Biochemist: This site is a mostly helical surface where oily side chains sit among charges of both signs. A binder has to cover the oil without stranding a charge. The target is the UPF0122 protein QP433_04025 from Facklamia hominis, and the binder is a 92-residue minibinder.

Target sequence: MTLEKTVYMNKLLSFYQDLLTEKQQAIMRDYYEEDYSLAEISQNQGISRQGVHDHVRRSEQALLELESVLHLAQKSDQRLANYRHLESIIDRPTEASHLLKQLIQEEMNL

Starting binder: MFSESDEELYDEVEDLLRELKRKAEALEKRGGPSFVLDIFRERYEEFYEKGEEAAENGDNSERTLRRIILKILFNIEILERLEEADDDDDDD

In silico complex, binder last:
């Protein structure tokens, strides 16, 4: 598993994880956030290693399907890029620049 | 033992679960995203079980039932957004 895939999947989880079952959410947190092995997750969640692998795979596909239709992560990236571009145009600290900092912070905390 | 408030909240859970199921089935017939719809089916059963447990337990059941209701409403909203996106992509 590459760092790039891990970063991307954690981004998708930040938008969509509440749509997964509670069991799948726990498994995906163990796998992508905590970086546990399949054997460790199997022990933590009380299911077989194959069951863990199946849950991760099904959850990954669901996250990809959600993003391919809803584009929440892509739209968030575009908003962030636009906010940072606007911020770079502002020469001095202003009320507008403070609002942009708030919008950037809120977007990154989703 | 159900209080009157808990009975009303549980009835709402059941009503919303029927709506969730109908919307998921309608999207499935149109060829919607299969992995997402499989998970929604499992979410339906999870919400049903947790709603019954909360209503039977009695301890903090109102708070738990309200949280379940909010989660079901969120899932319904996402199904509606998936339906809208499918309509927009259909023939246009």
């Amino acid at each position: 598993m590459t760092l790039e895939k891990t970063v991307y999947m954690n981004k998708l989880l930040s938008f969509y994880q509440d749509l997964l079952t509670e069991k799948q959410q726990a498994i995906m947190r163990d796998y992508y956030e905590e970086d546990y092995s399949l054997a460790e997750i199997s022990q933590n969640q009380g299911i077989s290693r194959q069951g863990v692998h199946d849950h991760v795979r099904r959850s990954e596909q669901a996250l990809l399907e959600l993003e391919s239709v809803l584009h929440l992560a892509q739209k968030s990236d575009q908003r962030l890029a636009n906010y940072r571009h606007l911020e770079s145009i502002i020469d001095r600290p202003t009320e507008a620049s403070h609002l942009l900092k708030q919008l950037i912070q809120e977007e990154m905390n989703l | 033992m159900f209080s009157e408030s808990d009975e009303e909240l549980y009835d709402e859970v059941e009503d919303l679960l029927r709506e969730l199921k109908r919307k998921a089935e309608a999207l499935e017939k149109r060829g919607g995203p299969s992995f997402v719809l499989d998970i929604f089916r499992e979410r339906y059963e999870e919400f049903y079980e947790k709603g019954e447990e909360a209503a039977e337990n009695g301890d903090n059941s109102e708070r738990t039932l309200r949280r379940i209701i909010l989660k079901i409403l969120f899932n319904i909203e996402i199904l509606e957004r998936l339906e809208e996106a499918d309509d927009d992509d259909d023939d246009d």

What does each side bring?

Structural biologist: The target offers Leu19, Ala62, Leu66, Val69 and Leu70 as oil, with Asp18, Glu22, Arg58 and Glu65 around them. The binder answers with two helices: Phe35, Ile39, Arg43 and Lys50 lie on helix 2, Phe74, Ile78 and Leu82 on helix 3. Structures and outcomes here are all computed, not measured: each edit's effect is inferred from how a structure prediction model scores the interface.

Biochemist: The first mutant carries leucine 82 to phenylalanine and aspartate 86 to leucine, both on helix 3. What did the old residues do?

Structural biologist: Leu82 packs against the target's Val69 and Leu70; Asp86 has no steady contact. The mutant ranks better than the start and becomes the best design so far. Phe82 now reaches the target's Glu65, Leu66 and Val69, while Leu86 still touches nothing steadily. The larger aromatic ring probably covers more oily surface, though the two edits aren't separated.

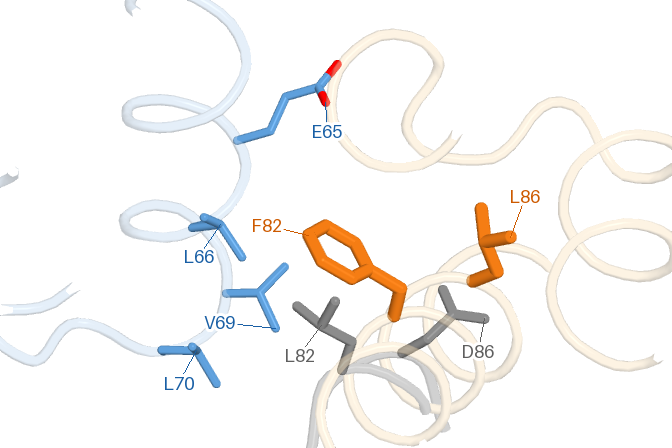
Leucine 82 to phenylalanine and aspartate 86 to leucine, near target residues Glu65, Leu66, Val69 and Leu70; old side chains are gray, new ones orange, target residues blue. Each close-up shows one of several predicted models, with close polar atoms joined by dashes; the text follows the consensus of the predictions, so the two can differ.

Biochemist: Next, serine 5 to lysine on helix 1, with glutamate 46 to aspartate on helix 2.

Structural biologist: Ser5 has no steady target contact. Glu46 packs on the target's Thr21, and its side chain hydrogen-bonds to the backbone of Glu22. This mutant ranks far worse, so the best design stands. The model settles on no reliable pose, leaving no new contacts to read. Aspartate keeps the charge but is shorter, which may cost reach; the lysine could equally matter.

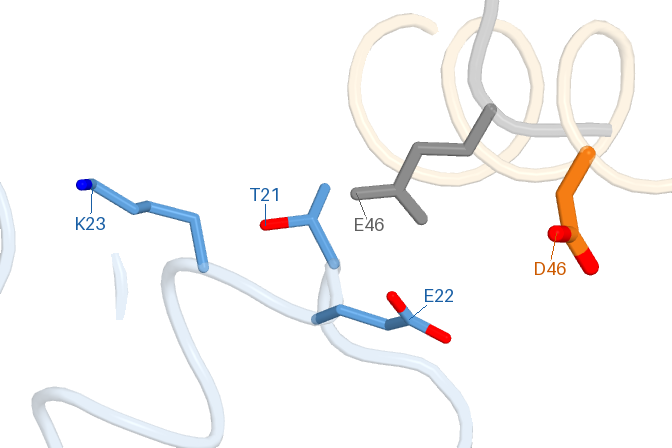
Glutamate 46 to aspartate, with target residues Thr21, Glu22 and Lys23.

Biochemist: Four edits together now: phenylalanine 35 to arginine, glutamate 42 to asparagine, arginine 43 to leucine, phenylalanine 82 to valine.

Structural biologist: Phe35 packs among the target's Arg58, Gln61, Ala62 and Glu65. Glu42 only grazes Thr21 and Gln24. Arg43 lies on Leu19, Leu20 and Thr21, its side chain hydrogen-bonded to the backbone of Asp18 and Leu19. Phe82 covers Glu65, Leu66 and Val69. Predicted binding is greatly reduced, and the earlier design is kept. With the pose lost, blame can't be assigned, but two aromatic rings disappear at once, a likely loss of packing.

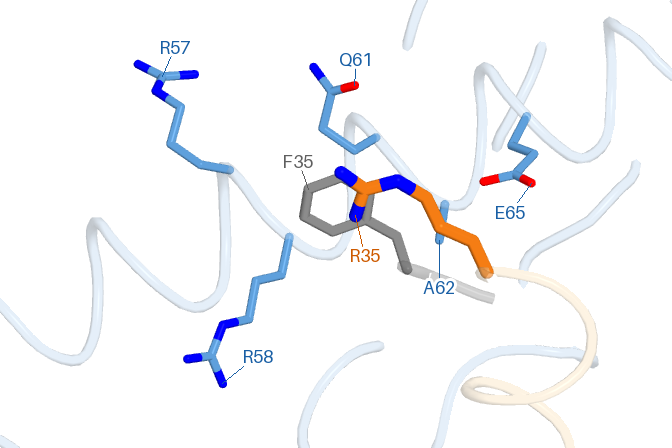
Phenylalanine 35 to arginine, with target residues Arg57, Arg58, Gln61, Ala62 and Glu65.

Biochemist: What about isoleucine 39 to leucine and isoleucine 78 to leucine, one on each helix?

Structural biologist: Ile39 sits against the target's Leu20, Gln24 and Ala62; Ile78 against Leu19 and Leu70. Far worse is the ranking, and nothing carries forward. No dependable pose remains. The side chains stay oily and equal in size, so perhaps their shape matters, but the contacts alone don't explain so large a drop.

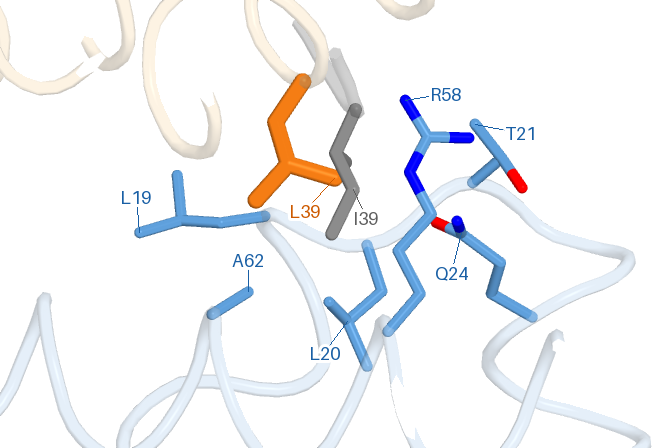
Isoleucine 39 to leucine, with target residues Leu19, Leu20, Thr21, Gln24, Arg58 and Ala62.

Biochemist: Glutamate 46 to aspartate appears again, now with phenylalanine 82 to tyrosine.

Structural biologist: Glu46 still holds Thr21 and the backbone of Glu22 on the target, and Phe82 still covers Glu65, Leu66 and Val69. The pair ranks far worse, and the best design is unchanged. Again the predicted pose dissolves. Tyrosine adds a polar hydroxyl to a ring resting partly on oil, a plausible cost, but the shortened acid is an equal suspect.

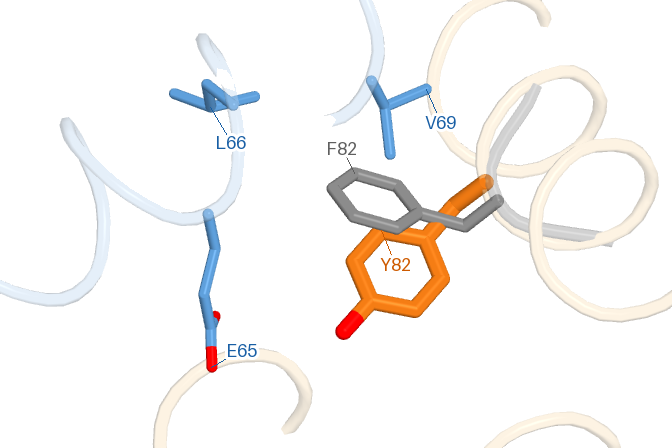
Phenylalanine 82 to tyrosine, laid onto the earlier design's pose, with target residues Glu65, Leu66 and Val69.

Biochemist: Then serine 34 to glutamine, arginine 43 to tyrosine and arginine 81 to leucine.

Structural biologist: Ser34 brushes the target's Glu65, Arg43 makes its hydrogen bonds to the backbone of Asp18 and Leu19, and Arg81 packs on Leu70. Predicted binding is far weaker with this trio, which is dropped. The model offers no trustworthy arrangement. Tyrosine lacks arginine's positive charge, which may matter beside Asp18, though any of the three could be responsible.

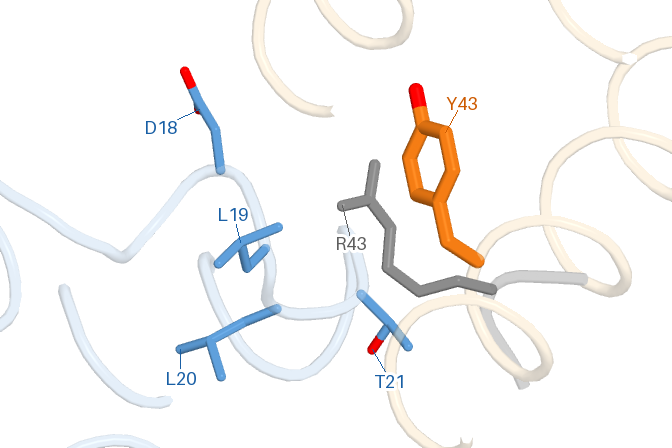
Arginine 43 to tyrosine, with target residues Asp18, Leu19, Leu20 and Thr21.

Biochemist: Glutamate 46 to phenylalanine, plus phenylalanine 74 to methionine?

Structural biologist: Glu46 has its contacts with the target's Thr21 and Glu22 backbone; Phe74 packs on Leu19. This mutant also ranks far worse and is set aside, its pose unresolved. Phenylalanine can't replace the glutamate side chain's hydrogen bond, a probable penalty, while the loss of the ring at 74 may add to it.

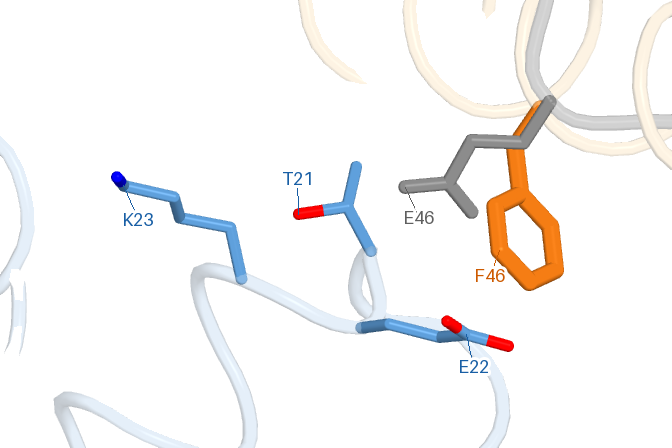
Glutamate 46 to phenylalanine, laid onto the earlier design's pose, with target residues Thr21, Glu22 and Lys23.

Biochemist: Another set of four: glutamate 42 to aspartate, glutamate 46 to aspartate, lysine 71 to isoleucine, asparagine 75 to alanine.

Structural biologist: Glu42 grazes the target's Thr21 and Gln24, Glu46 keeps its usual contacts, Lys71 touches nothing steadily, and Asn75 grazes Leu19. Together they rank better, giving a new best design. Asp46 now merely sits near the like-charged Glu22, but Ile71 packs on Asp18, Arg67 forms a salt bridge with Asp18, and Phe74 adds Leu70. Those helix 3 gains may outweigh the loss at 46. So aspartate 46 is tolerated here, despite appearing in two failed mutants.

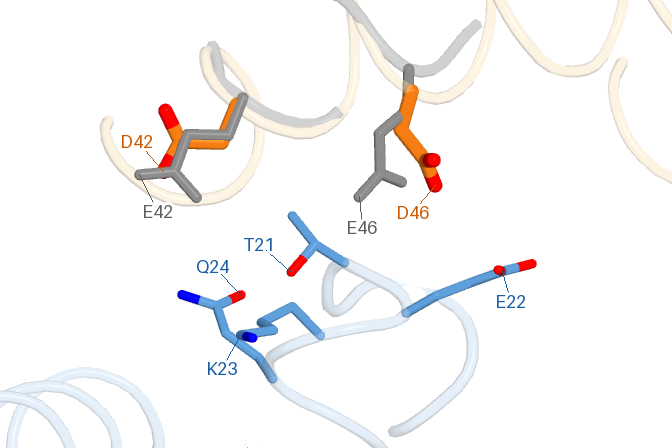
Glutamate 46 to aspartate and glutamate 42 to aspartate, with target residues Thr21, Glu22, Lys23 and Gln24.

Biochemist: From that design, arginine 43 to leucine and isoleucine 71 to glutamine.

Structural biologist: Arg43's side chain hydrogen-bonds to the target backbone at Asp18 and Leu20, and Ile71 packs on Asp18. The double mutant ranks far worse; the best design holds. Here a pose survives, but shifted. Leu43 packs on Leu19 and Leu20, Gln71 only grazes Asp18, and Phe35 loses Arg58, Gln61 and Ala62. Leucine can't make arginine's hydrogen bonds, which probably contributes.

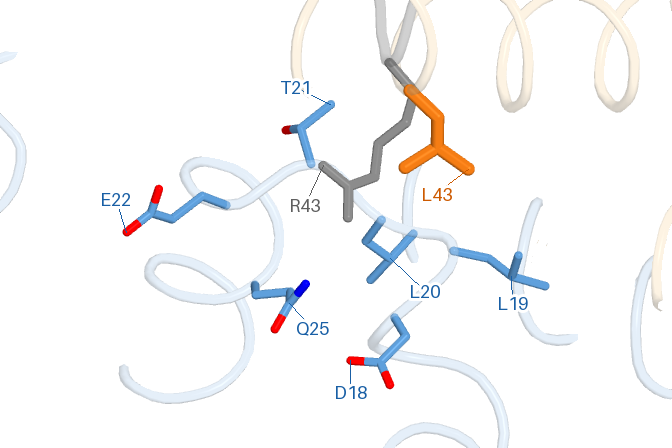
Arginine 43 to leucine, with target residues Asp18, Leu19, Leu20, Thr21, Glu22 and Gln25.

Biochemist: Lysine 50 to phenylalanine, isoleucine 71 to alanine, alanine 75 to leucine, phenylalanine 82 to leucine?

Structural biologist: Lys50 forms a salt bridge with the target's Glu22, Ile71 packs on Asp18, Ala75 grazes Leu19, and Phe82 packs on Glu65 and Val69. Predicted binding is sharply reduced, and the mutant is discarded without a usable pose. Phenylalanine 50 has no charge to pair with Glu22, one likely problem among four edits.

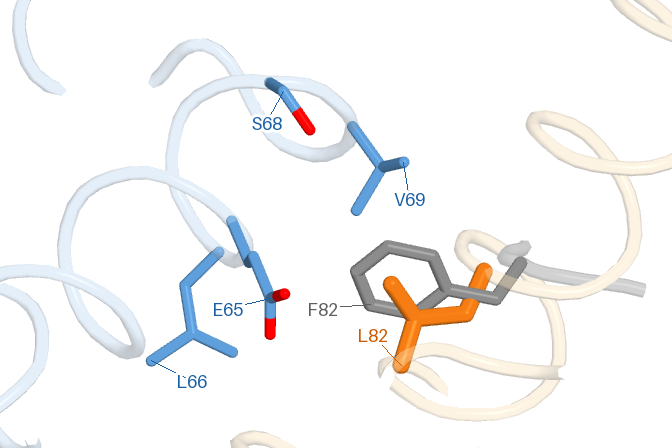
Phenylalanine 82 to leucine, laid onto the earlier design's pose, with target residues Glu65, Leu66, Ser68 and Val69.

Biochemist: Now phenylalanine 35 to isoleucine, aspartate 42 to glutamate, isoleucine 71 to glutamine and phenylalanine 74 to methionine.

Structural biologist: Phe35 packs on the target's Arg58, Gln61, Ala62 and Glu65, Asp42 grazes Thr21, Ile71 meets Asp18, and Phe74 covers Leu19 and Leu70. It ranks worse, though not drastically, and isn't kept. Glu42 gains a salt bridge with Arg58, but Ile35 loses Glu65, Gln71 loses Asp18, and Met74 keeps only Leu19. The new charge pair apparently doesn't repay the lost packing.

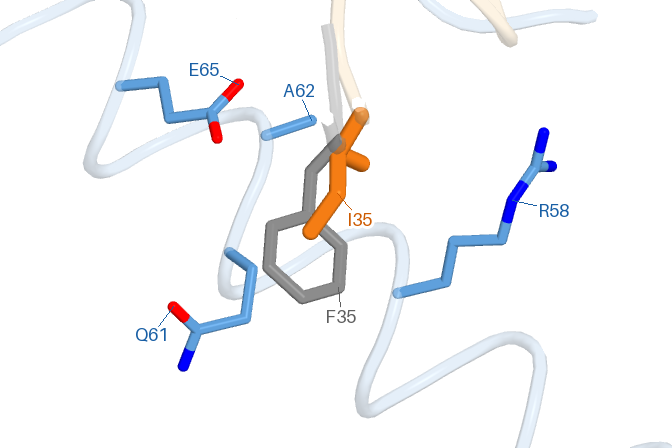
Phenylalanine 35 to isoleucine, with target residues Arg58, Gln61, Ala62 and Glu65.

Biochemist: Glycine 51 to alanine, threonine 64 to isoleucine, isoleucine 78 to alanine.

Structural biologist: Gly51 and Thr64 have no steady target contact; Ile78 packs on the target's Leu19, Leu66 and Leu70. The trio ranks better and becomes the best design so far. Ala78 only grazes Leu66, Val69 and Leu70, yet Phe74 gains Tyr16 and Leu72, and Asp46's side chain regains the Glu22 backbone. The smaller alanine may make room for Phe74, but edits 51 and 64 could be helping too.

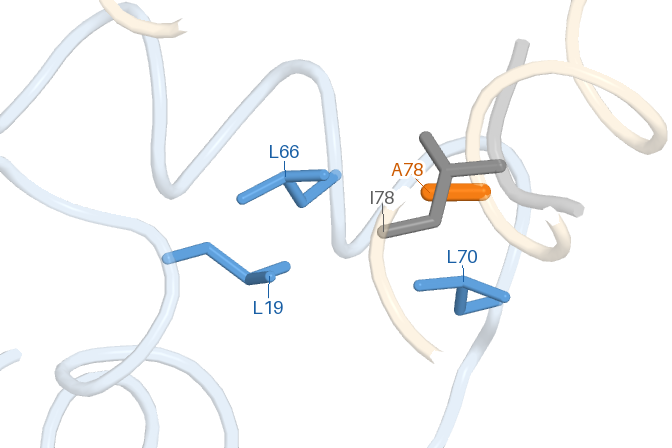
Isoleucine 78 to alanine, with target residues Leu19, Leu66 and Leu70.

Biochemist: Aspartate 38 to glutamate, aspartate 42 to asparagine, phenylalanine 82 to tyrosine?

Structural biologist: Asp38 grazes the target's Arg58, Asp42 grazes Thr21, and Phe82 packs on Glu65, Leu66 and Val69. This one ranks worse, so the best design remains. Glu38 gains a salt bridge with Arg58, but Tyr82 keeps only Val69, and Asp46 loses the Glu22 backbone. Tyrosine's added polarity may fit this oily patch poorly.

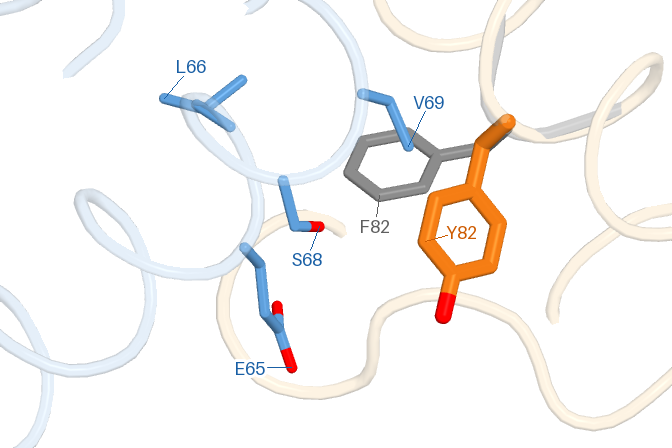
Phenylalanine 82 to tyrosine, with target residues Glu65, Leu66, Ser68 and Val69.

Biochemist: Lysine 50 to arginine with isoleucine 71 to lysine, then.

Structural biologist: Lys50 pairs with the target's Glu22; Ile71 packs on Asp18. Despite keeping or adding positive charge, the mutant ranks far worse and goes no further. Lys71 and Arg43 both pair with Glu22, while Arg50 only packs on it. Meanwhile Phe35 loses Arg58 and its backbone hydrogen bond to Glu65. Extra charge pairing seemingly can't offset that disruption.

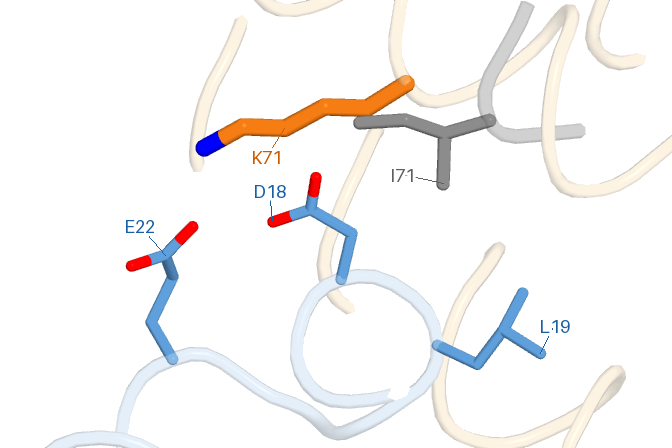
Isoleucine 71 to lysine, with target residues Asp18, Leu19 and Glu22.

Biochemist: Lysine 50 to valine, alanine 78 to valine, phenylalanine 82 to glutamine.

Structural biologist: Lys50 holds its salt bridge to the target's Glu22, Ala78 grazes Leu66, Val69 and Leu70, and Phe82 covers Glu65, Leu66 and Val69. Predicted binding is much reduced, and the best design stays. No pose can be relied on. Losing both a charge partner and an aromatic ring is a reasonable, unproven explanation.

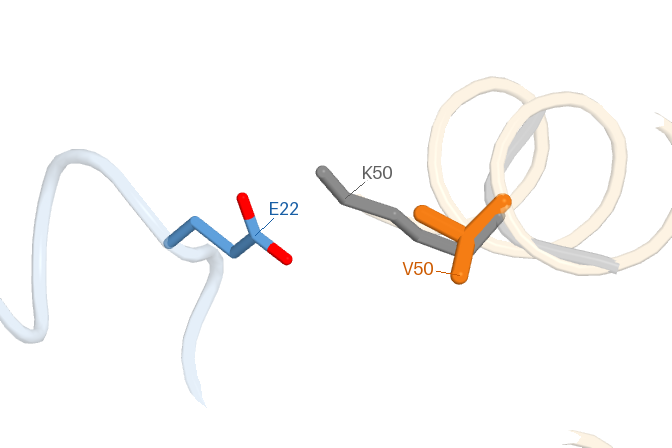
Lysine 50 to valine, laid onto the earlier design's pose, with target residue Glu22.

Biochemist: Phenylalanine 35 to tyrosine and arginine 81 to glutamate?

Structural biologist: Phe35 has its full set of target contacts, from Arg58 to Glu65. Arg81 packs on Val69 and Leu70, close to the like-charged Lys75. The mutant ranks far worse and is rejected, its pose uncertain. Glutamate should suit Lys75 better by charge, so the contacts don't explain the result; tyrosine's hydroxyl may be unwelcome at 35.

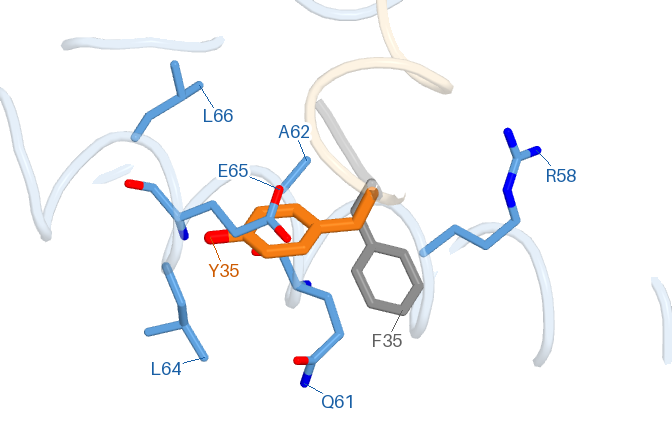
Phenylalanine 35 to tyrosine, laid onto the earlier design's pose, with target residues Arg58, Gln61, Ala62, Leu64, Glu65 and Leu66.

Biochemist: And phenylalanine 35 to asparagine, lysine 50 to alanine, alanine 78 to aspartate?

Structural biologist: Phe35 still packs on the target's Arg58, Gln61, Ala62 and Glu65, Lys50 pairs with Glu22, and Ala78 grazes Leu66, Val69 and Leu70. It ranks far worse, with no settled pose, and isn't adopted. Asparagine is small and polar where a ring was packed, and aspartate puts a charge near oil; either may hurt.

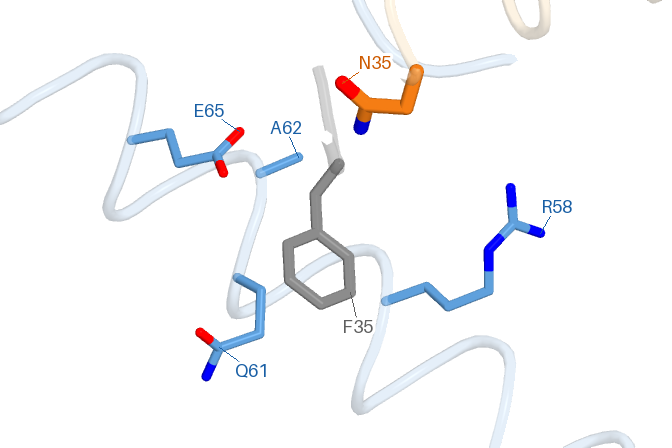
Phenylalanine 35 to asparagine, laid onto the earlier design's pose, with target residues Arg58, Gln61, Ala62 and Glu65.

Biochemist: Which design finishes best?

Structural biologist: The mutant with alanine 51, isoleucine 64 and alanine 78, built on the two earlier gains. It ranks far better than the start, with a confidently predicted interface.

Final binder: MFSESDEELYDEVEDLLRELKRKAEALEKRGGPSFVLDIFRDRYEDFYEKAEEAAENGDNSERILRRIILIILFAIEALERFEEALDDDDDD

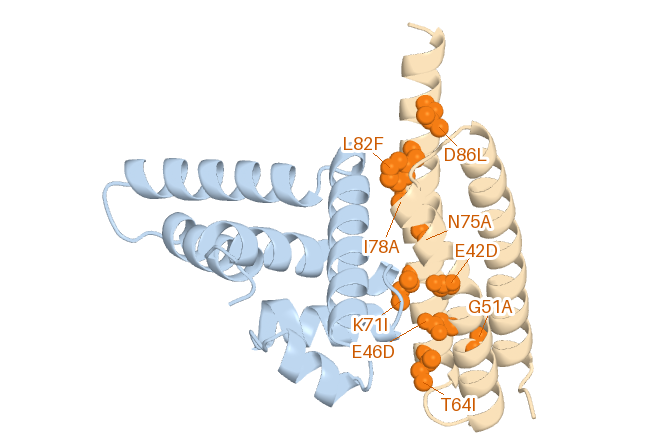
The whole final complex, target pale blue and binder pale orange, with side chains that differ from the start as orange spheres.

Biochemist: So what does this target want from a binder?

Structural biologist: The predictions favor aromatic rings at 35, 74 and 82, spread over the target's oily patches and the residues beside them. Every replacement tried for those phenylalanines sits in a losing mutant, though always alongside other edits. They also favor arginine at 43, for the backbone of Asp18 and Leu20, and lysine at 50, opposite Glu22. Isoleucine suits 71, against Asp18; glutamine, alanine and lysine there all come in losing sets.

Biochemist: And the smaller positions?

Structural biologist: Alanine is favored at 78, where leucine, valine and aspartate all appear in losing mutants. An acid at 46 can reach the Glu22 backbone, but whether aspartate helps depends on its surroundings. What to avoid, with the same caution, is polar groups in place of the packed rings, loss of the positive charge at 43 or 50, and new salt bridges bought at the expense of packing.